Researcher: This site on a pyridoxamine 5'-phosphate oxidase N-terminal domain-containing protein from Eubacteriales mixes greasy methionines with acidic and basic side chains. A nanobody has to cover the first without stranding the charges of the second.

The target sequence is: MAKITSEMREFVKREHCLVATADQDGCPNLAVKGSTMVIDEETLAFGELRSGKTYHNIIKNPLVLMVAANLYKRTGYRFLGEAKLITEGILADRFAEMFATMGNPHPLAVVQVKVKEIFDLRGKRLE

The starting nanobody, numbered sequentially along its chain, is: DVQLVESGGGLVQPGGSLRLSCAASESISDFFFTAWYRQGPGEQRELVAVIAPKDNTKYADSVKGRFTISRDNAKNMVYLLMSNLRPEDTAVYYCNRGGRDPWGQGTQVTVSS

A model of the two together, with the target as the first chain:
Amino acid sequence: MAKITSEMREFVKREHCLVATADQDGCPNLAVKGSTMVIDEETLAFGELRSGKTYHNIIKNPLVLMVAANLYKRTGYRFLGEAKLITEGILADRFAEMFATMGNPHPLAVVQVKVKEIFDLRGKRLE
Amino acid sequence: DVQLVESGGGLVQPGGSLRLSCAASESISDFFFTAWYRQGPGEQRELVAVIAPKDNTKYADSVKGRFTISRDNAKNMVYLLMSNLRPEDTAVYYCNRGGRDPWGQGTQVTVSS
Repeated sequence: MAKITSEMREFVKREHCLVATADQDGCPNLAVKGSTMVIDEETLAFGELRSGKTYHNIIKNPLVLMVAANLYKRTGYRFLGEAKLITEGILADRFAEMFATMGNPHPLAVVQVKVKEIFDLRGKRLE
Repeated sequence: DVQLVESGGGLVQPGGSLRLSCAASESISDFFFTAWYRQGPGEQRELVAVIAPKDNTKYADSVKGRFTISRDNAKNMVYLLMSNLRPEDTAVYYCNRGGRDPWGQGTQVTVSS
């Protein structure tokens, strides 16, 4: 089981994240998710505003790859994990509060990603 | 729960500056945003500024260009730098996560000649 370190948590707080998903046929999608954060030692989450490609891919194929990177320093992390769509409960409420405070629409869902493996940008396994 | 304690208020002249501080009792890495609110005499509490992940910020129209929210995660601190203060900025200022209970004691800012 992969554990998200404090260093990784601070990096994710600073850097924007990309989320890779795929449909059942393996057709990929890549999206920027600006609300991505670490919520515990094994879990990342982000708010999803729309019923778009990321949302529909996750319904059919929950395997996701999340990347946080600083391209100028060529540092970062890849988080391979499984996604769940959360529409109620404490986590959903907190994301809704954040989105509302920032002037964004209520999220359609929170995507909760349980991390399975962690790599650096070169693909070296870290966790 | 993380406790948030406000400080840095005081009496200043119009056009002056203050920096408010919001201290967390422990690391606030688990939570998404911190916001400053204010409540003037006989008024409801209103949002002033917010800082969210990736240092995304938003400001009430009444303070844009004059106030700056920032944070220092190493010190578990969020700041509100207030510049070009006006009498209508007089209020008790609170920091909070989510605009909900519990609220701190706040810090009084009084802008008067």

Where does it sit?

Modeller: Every structure and outcome here is computed, not measured. Binder F32 and F33 in CDR1 cover a patch around target M98, while binder K54 in CDR2 hydrogen-bonds to the backbone of target V12, E15 and T36. Each variant is compared with the reference, the best design up to that point.

Researcher: What does R100S do in CDR3?

Modeller: It is expected to reduce affinity, so the starting design remains the reference. The arginine forms a salt bridge with target E97, though it also lies near the like charge of R94. With serine, the model finds no reliable placement for the binder. Losing the bridge may matter at this stage.

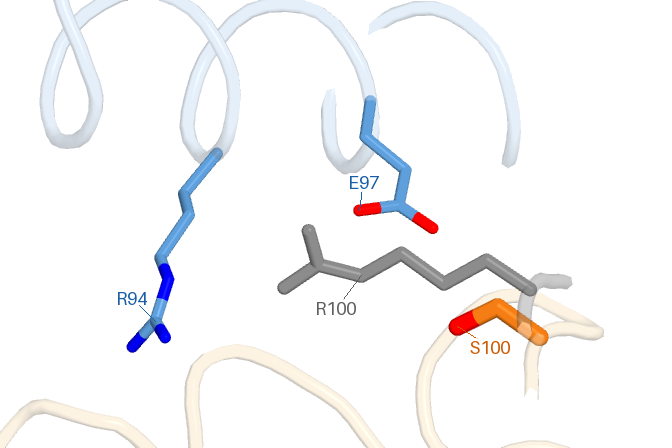
R100S beside target R94 and E97, with the old side chain gray, the new one orange and target residues blue. Dashes in these pictures mark polar contacts in a single prediction; a bond that most other predictions lack is treated as absent in the text.

Researcher: And K58R, in CDR2?

Modeller: This variant is expected to be a stronger binder and becomes the reference. Lysine only rests against target M102. Arginine keeps that contact, reaches G103 and hydrogen-bonds to the T101 backbone. Its guanidinium group plausibly suits the end of this helix, where carbonyl oxygens tend to be exposed.

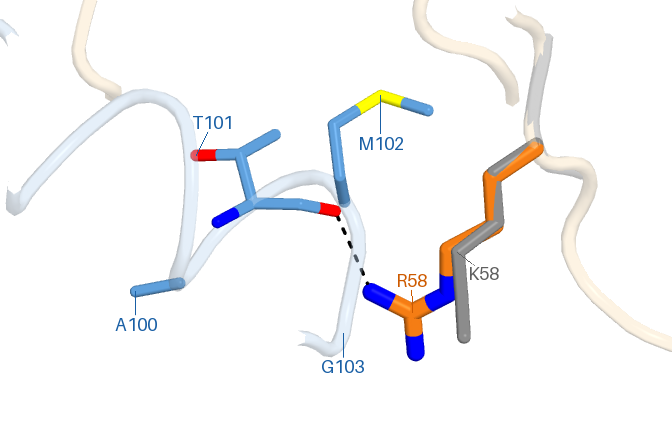
K58R with target A100, T101, M102 and G103.

Researcher: How does F33Y/A52Y/R100D fare?

Modeller: By the model, it is far less likely to bind, and no dependable pose emerges. Binder F33 and A52 both touch target M98, so larger side chains could crowd it, while aspartate would put a negative charge near target E97. The effects cannot be separated.

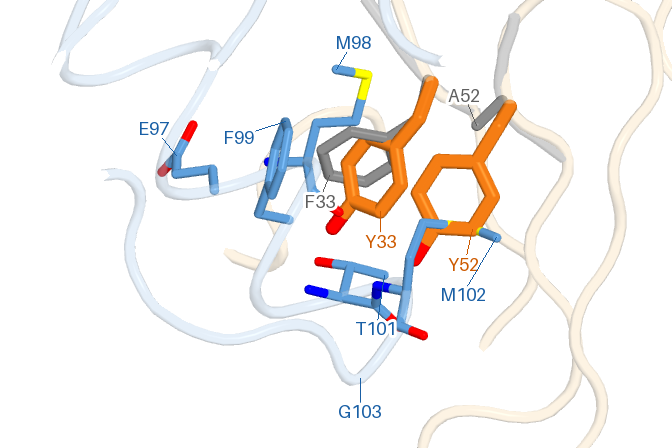
F33Y and A52Y near target E97, M98, T101 and M102, overlaid on the earlier pose.

Researcher: What about R58L?

Modeller: Leucine is expected to reduce affinity sharply, and the binder's position becomes uncertain. It might seem a natural partner for target M102, but it is shorter than arginine and cannot donate the hydrogen bond to the T101 backbone.

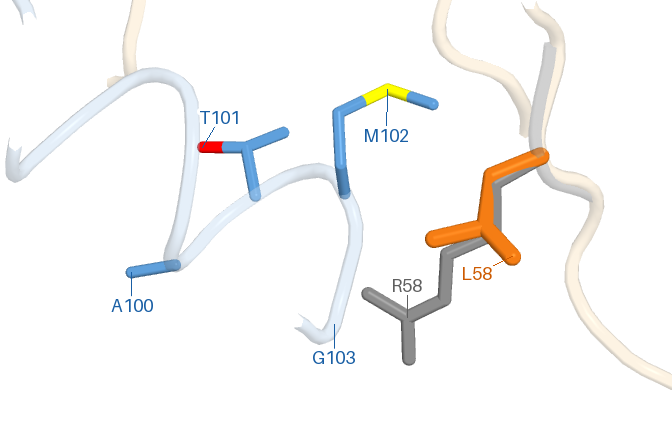
R58L near target T101, M102 and G103, overlaid on the earlier pose.

Researcher: And R58Q at the same position?

Modeller: That is expected to be a much weaker binder, again without a trustworthy pose. Glutamine can donate hydrogen bonds, so polarity alone seems insufficient. Reaching the target T101 backbone may take arginine's length or charge.

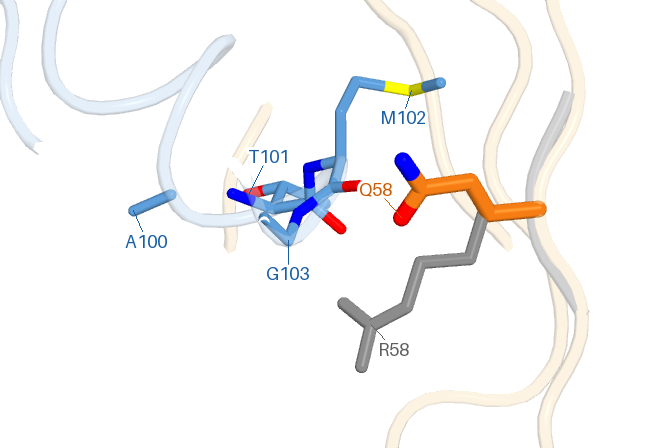
R58Q near target T101, M102 and G103, overlaid on the earlier pose.

Researcher: What happens with F33L in CDR1?

Modeller: The model makes it less likely to bind, so F33 stays. Phenylalanine spans target E97, M98 and T101, whereas leucine keeps M98 and T101 but loses E97. The flat ring probably covers this helix face more fully.

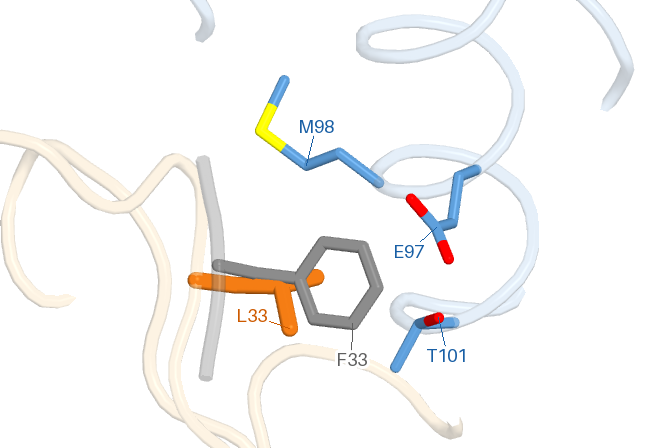
F33L with target E97, M98 and T101.

Researcher: What does G98D do in CDR3?

Modeller: It is expected to enhance affinity and is carried forward. Glycine only grazes target E97, while aspartate forms a salt bridge with R94, a likely source of the gain. Binder I28 and S29 also gain backbone hydrogen bonds with target K13, and S29 bonds to E10. Binder P53 loses target M37, and binder R100 gives up its bridge to E97, so that pairing appears dispensable here.

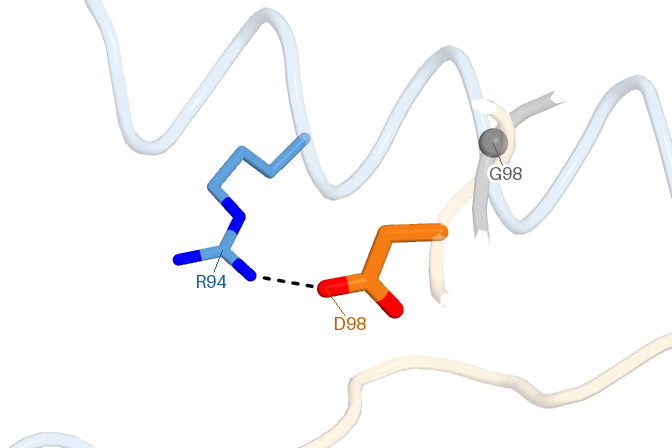
G98D with target R94, the old binder overlaid on the new pose.

Researcher: How about F32P/R58K/G99K?

Modeller: This combination is expected to be a far weaker binder, with no convincing placement. Proline removes the ring lying against target M37, L91, R94, F95 and M98, and may distort CDR1. R58K undoes an earlier gain, and G99K adds charge where glycine scarcely meets target E97. No single substitution can be blamed.

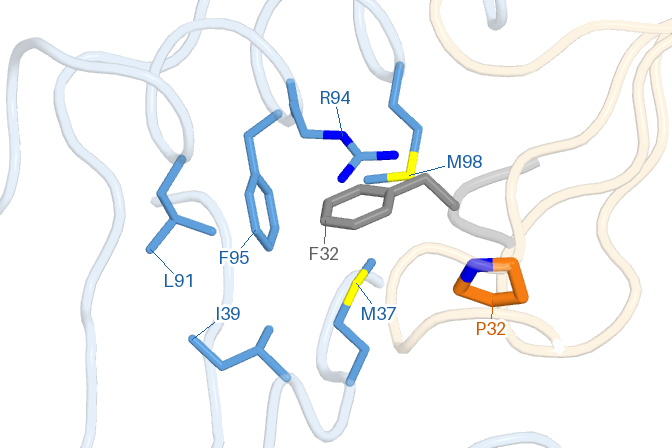
F32P with target M37, I39, L91, R94, F95 and M98.

Researcher: And P53Q in CDR2?

Modeller: It is more likely to bind, by the model, and takes over as the reference. Proline touches target M98, while glutamine lies against K13 and M37 instead. A longer, polar side chain may suit this boundary between charged and greasy surface. Binder F31 loses a backbone hydrogen bond to target K13, but binder R71 also no longer sits near that lysine's like charge, which could help.

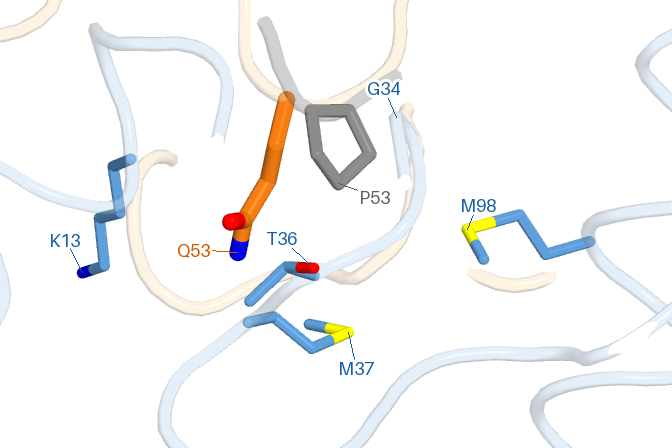
P53Q with target K13, M37 and M98.

Researcher: What does S29I do in CDR1?

Modeller: Isoleucine is expected to reduce affinity, so serine is retained. The backbone hydrogen bond with target K13 survives, and the new side chain adds contact with R9, E10 and K13. These are all charged residues, and covering them with hydrocarbon may cost more than it returns.

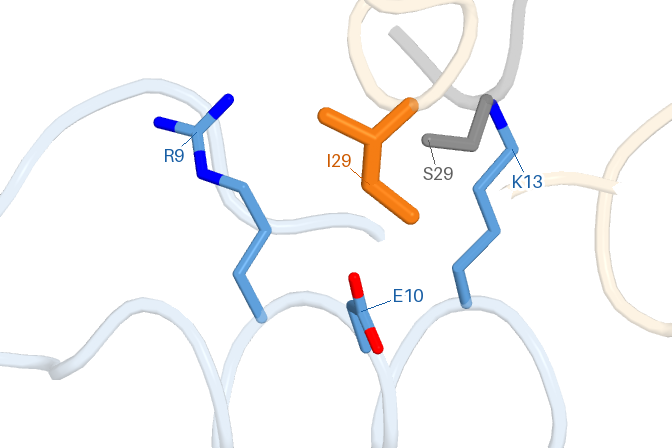
S29I with target R9, E10 and K13.

Researcher: What about D98Q?

Modeller: The model finds it much less likely to bind. The salt bridge with target R94 disappears, and glutamine only brushes R94 and E97. Together with the glycine result, this suggests that the position needs a negative charge.

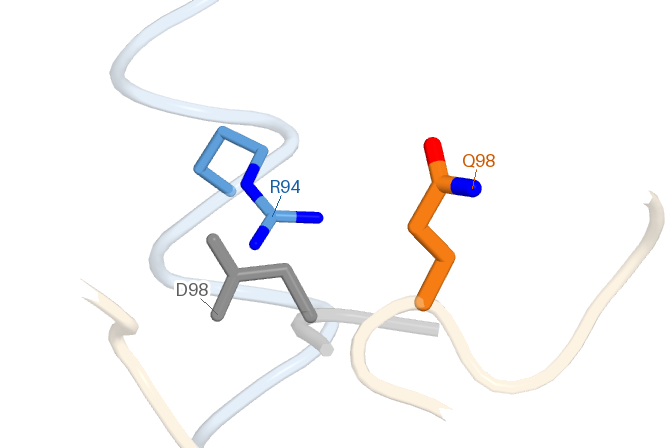
D98Q with target R94.

Researcher: How does T34S/N56Y/T57L compare?

Modeller: It is expected to be a stronger binder, and all three substitutions enter the reference. In CDR2, asparagine 56 hardly reaches target G34 and M102, whereas tyrosine lies against H16 and G34 and hydrogen-bonds to H16. Binder position 34 has no lasting target contact either way, and 57 only skims M102. The tyrosine offers the most visible explanation, but no variant isolates it.

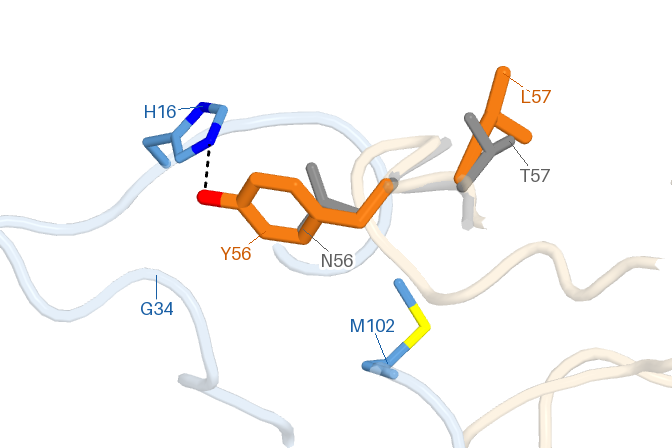
N56Y and T57L with target H16, G34 and M102.

Researcher: What does D30Y do in CDR1?

Modeller: This variant is expected to be a weaker binder and is set aside. Tyrosine keeps aspartate's backbone hydrogen bond to target R94, adds a hydrogen bond to R9, and touches R9, V38, I39 and D40. However, binder F32 loses target I39. The new ring may gain its contacts at its neighbour's expense.

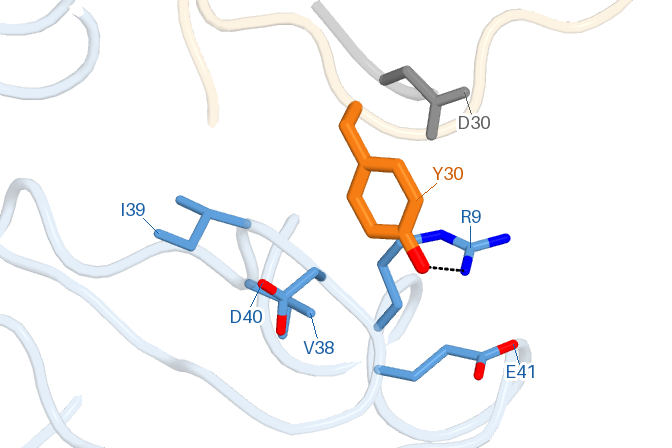
D30Y with target R9, V38, I39 and D40.

Researcher: And K54Q in CDR2?

Modeller: It is expected to reduce affinity greatly. Lysine hydrogen-bonds to the backbone of target V12 and T36. Glutamine does too, adds S35 and keeps the main-chain bond with K13, but loses contact with G34. Binder F32 also loses target I39, and binder Q53 loses K13. Since the hydrogen bonds persist, I infer that the positive charge matters, nestled among backbone carbonyls and near target E15.

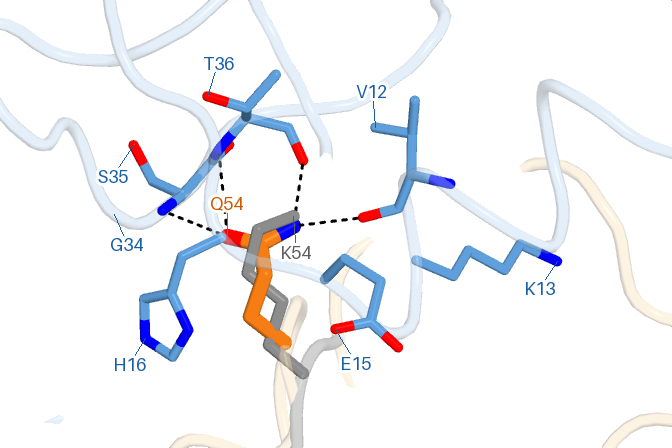
K54Q with target V12, K13, E15, G34, S35 and T36.

Researcher: What about V50L, also in CDR2?

Modeller: By the model, leucine makes the nanobody far less likely to bind. It touches target T101 and M102 just as valine does, and binder Y56 even gains contact with M102. Yet binder F32 loses target I39, R94 and F95. The extra bulk may shift the binder enough to unseat that ring.

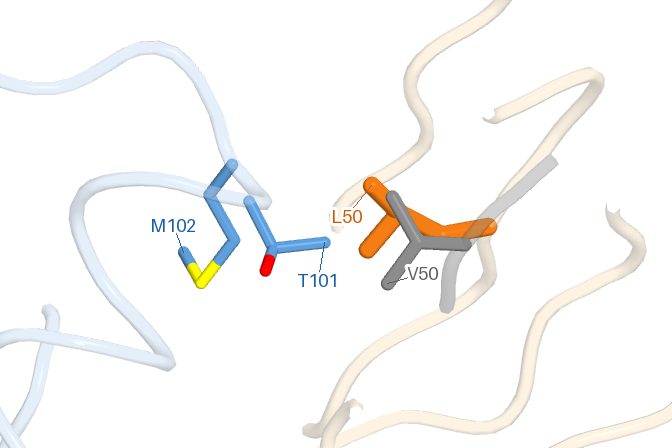
V50L with target T101 and M102.

Researcher: How does F32E fare in CDR1?

Modeller: A much weaker binder is expected. Glutamate forms a salt bridge with target R94 but gives up the ring's contacts with M37, I39, F95 and M98. Binder F33 loses target E97 and M98, and binder D30 trades its bond to R94 for a bridge with K13, close to the like charge of E10. Charge pairing apparently cannot replace hydrophobic burial here.

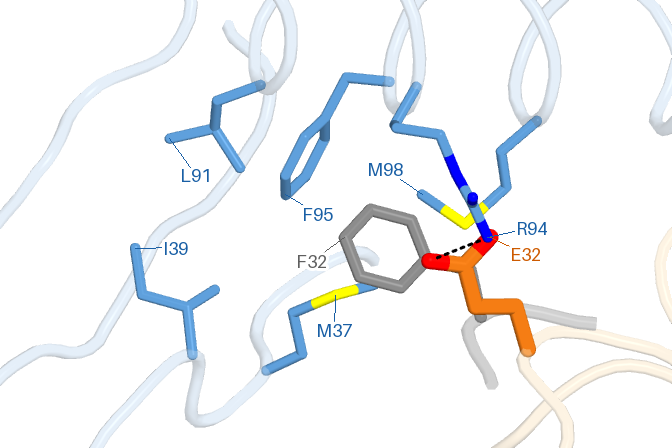
F32E with target M37, I39, R94, F95 and M98.

Researcher: And D30W?

Modeller: Tryptophan is expected to reduce affinity, leaving the reference unchanged. It lies against target R9, V38, I39 and D40, but the backbone hydrogen bond to R94 goes, as does binder D98's salt bridge. As with tyrosine, binder F32 loses target I39, suggesting that large rings here disturb the neighbouring fit.

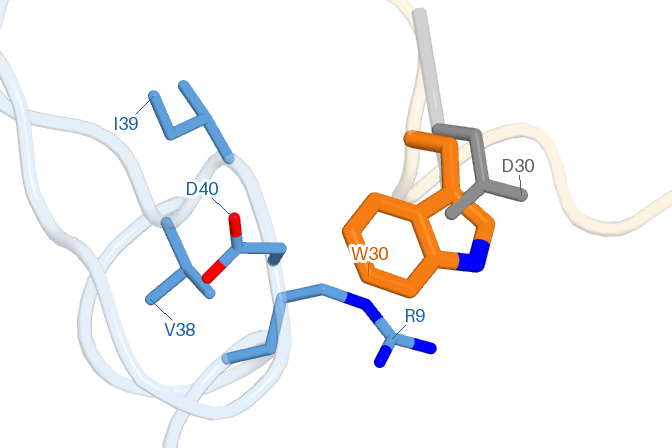
D30W with target R9, V38, I39 and D40.

Researcher: What happens with R58M?

Modeller: The model makes it much less likely to bind. Methionine still meets target M102, but loses G103 and the hydrogen bond to the T101 backbone. Binder L47, in the framework, also loses T101. Length without arginine's charged, hydrogen-bonding tip seems inadequate.

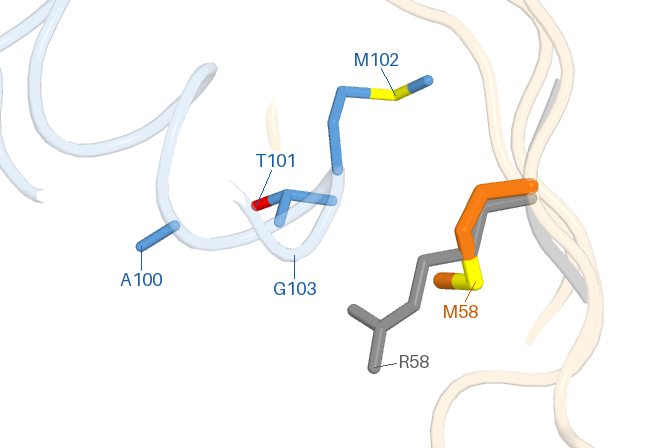
R58M with target T101, M102 and G103.

Researcher: And F33W?

Modeller: It is expected to be a weaker binder, so phenylalanine stays. Tryptophan touches the same target residues, E97, M98 and T101, and binder A52 gains M102. The contacts do not explain the decline.

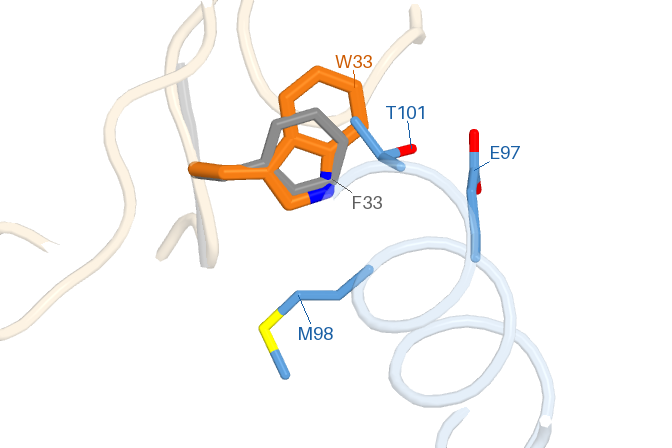
F33W with target E97, M98 and T101.

Researcher: Which design comes out best overall?

Modeller: The one carrying T34S/P53Q/N56Y/T57L/K58R/G98D. It is expected to be a far stronger binder than the start, and its interface is predicted with confidence.

Its sequence is: DVQLVESGGGLVQPGGSLRLSCAASESISDFFFSAWYRQGPGEQRELVAVIAQKDYLRYADSVKGRFTISRDNAKNMVYLLMSNLRPEDTAVYYCNRDGRDPWGQGTQVTVSS

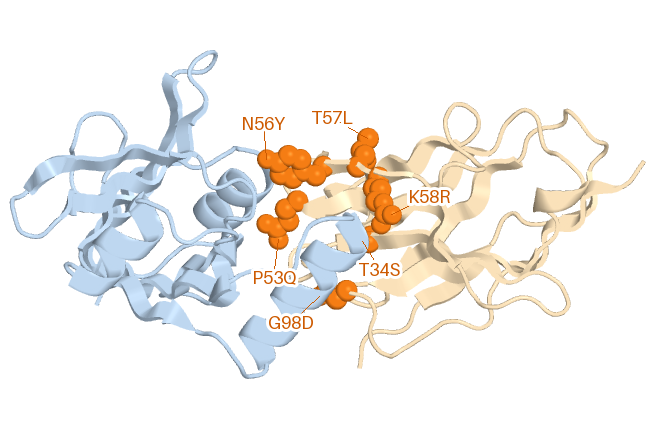
The final complex, with the target pale blue, the binder pale orange and side chains that differ from the start as orange spheres.

Researcher: So what does this target want from a binder?

Modeller: The predictions favor a snug hydrophobic centre. Binder F32 covers target M37, I39, F95 and M98, binder F33 lies along the helix from E97 to T101, and a compact valine at binder position 50 meets target T101 and M102.

Around that centre, they favor specific charges: lysine at 54 for the target backbone at V12 and T36, arginine at 58 for the T101 backbone, and aspartate at 98 for target R94. Glutamine suits binder position 53, and tyrosine at 56 appears to suit target H16, though it comes with two other substitutions.

They disfavor neutralizing those charges, putting an acid at 32, resizing F33, enlarging V50, or adding hydrophobic bulk at binder positions 29 and 30. Extra contacts at the rim seem worthwhile only when the chemistry matches and the central rings stay seated.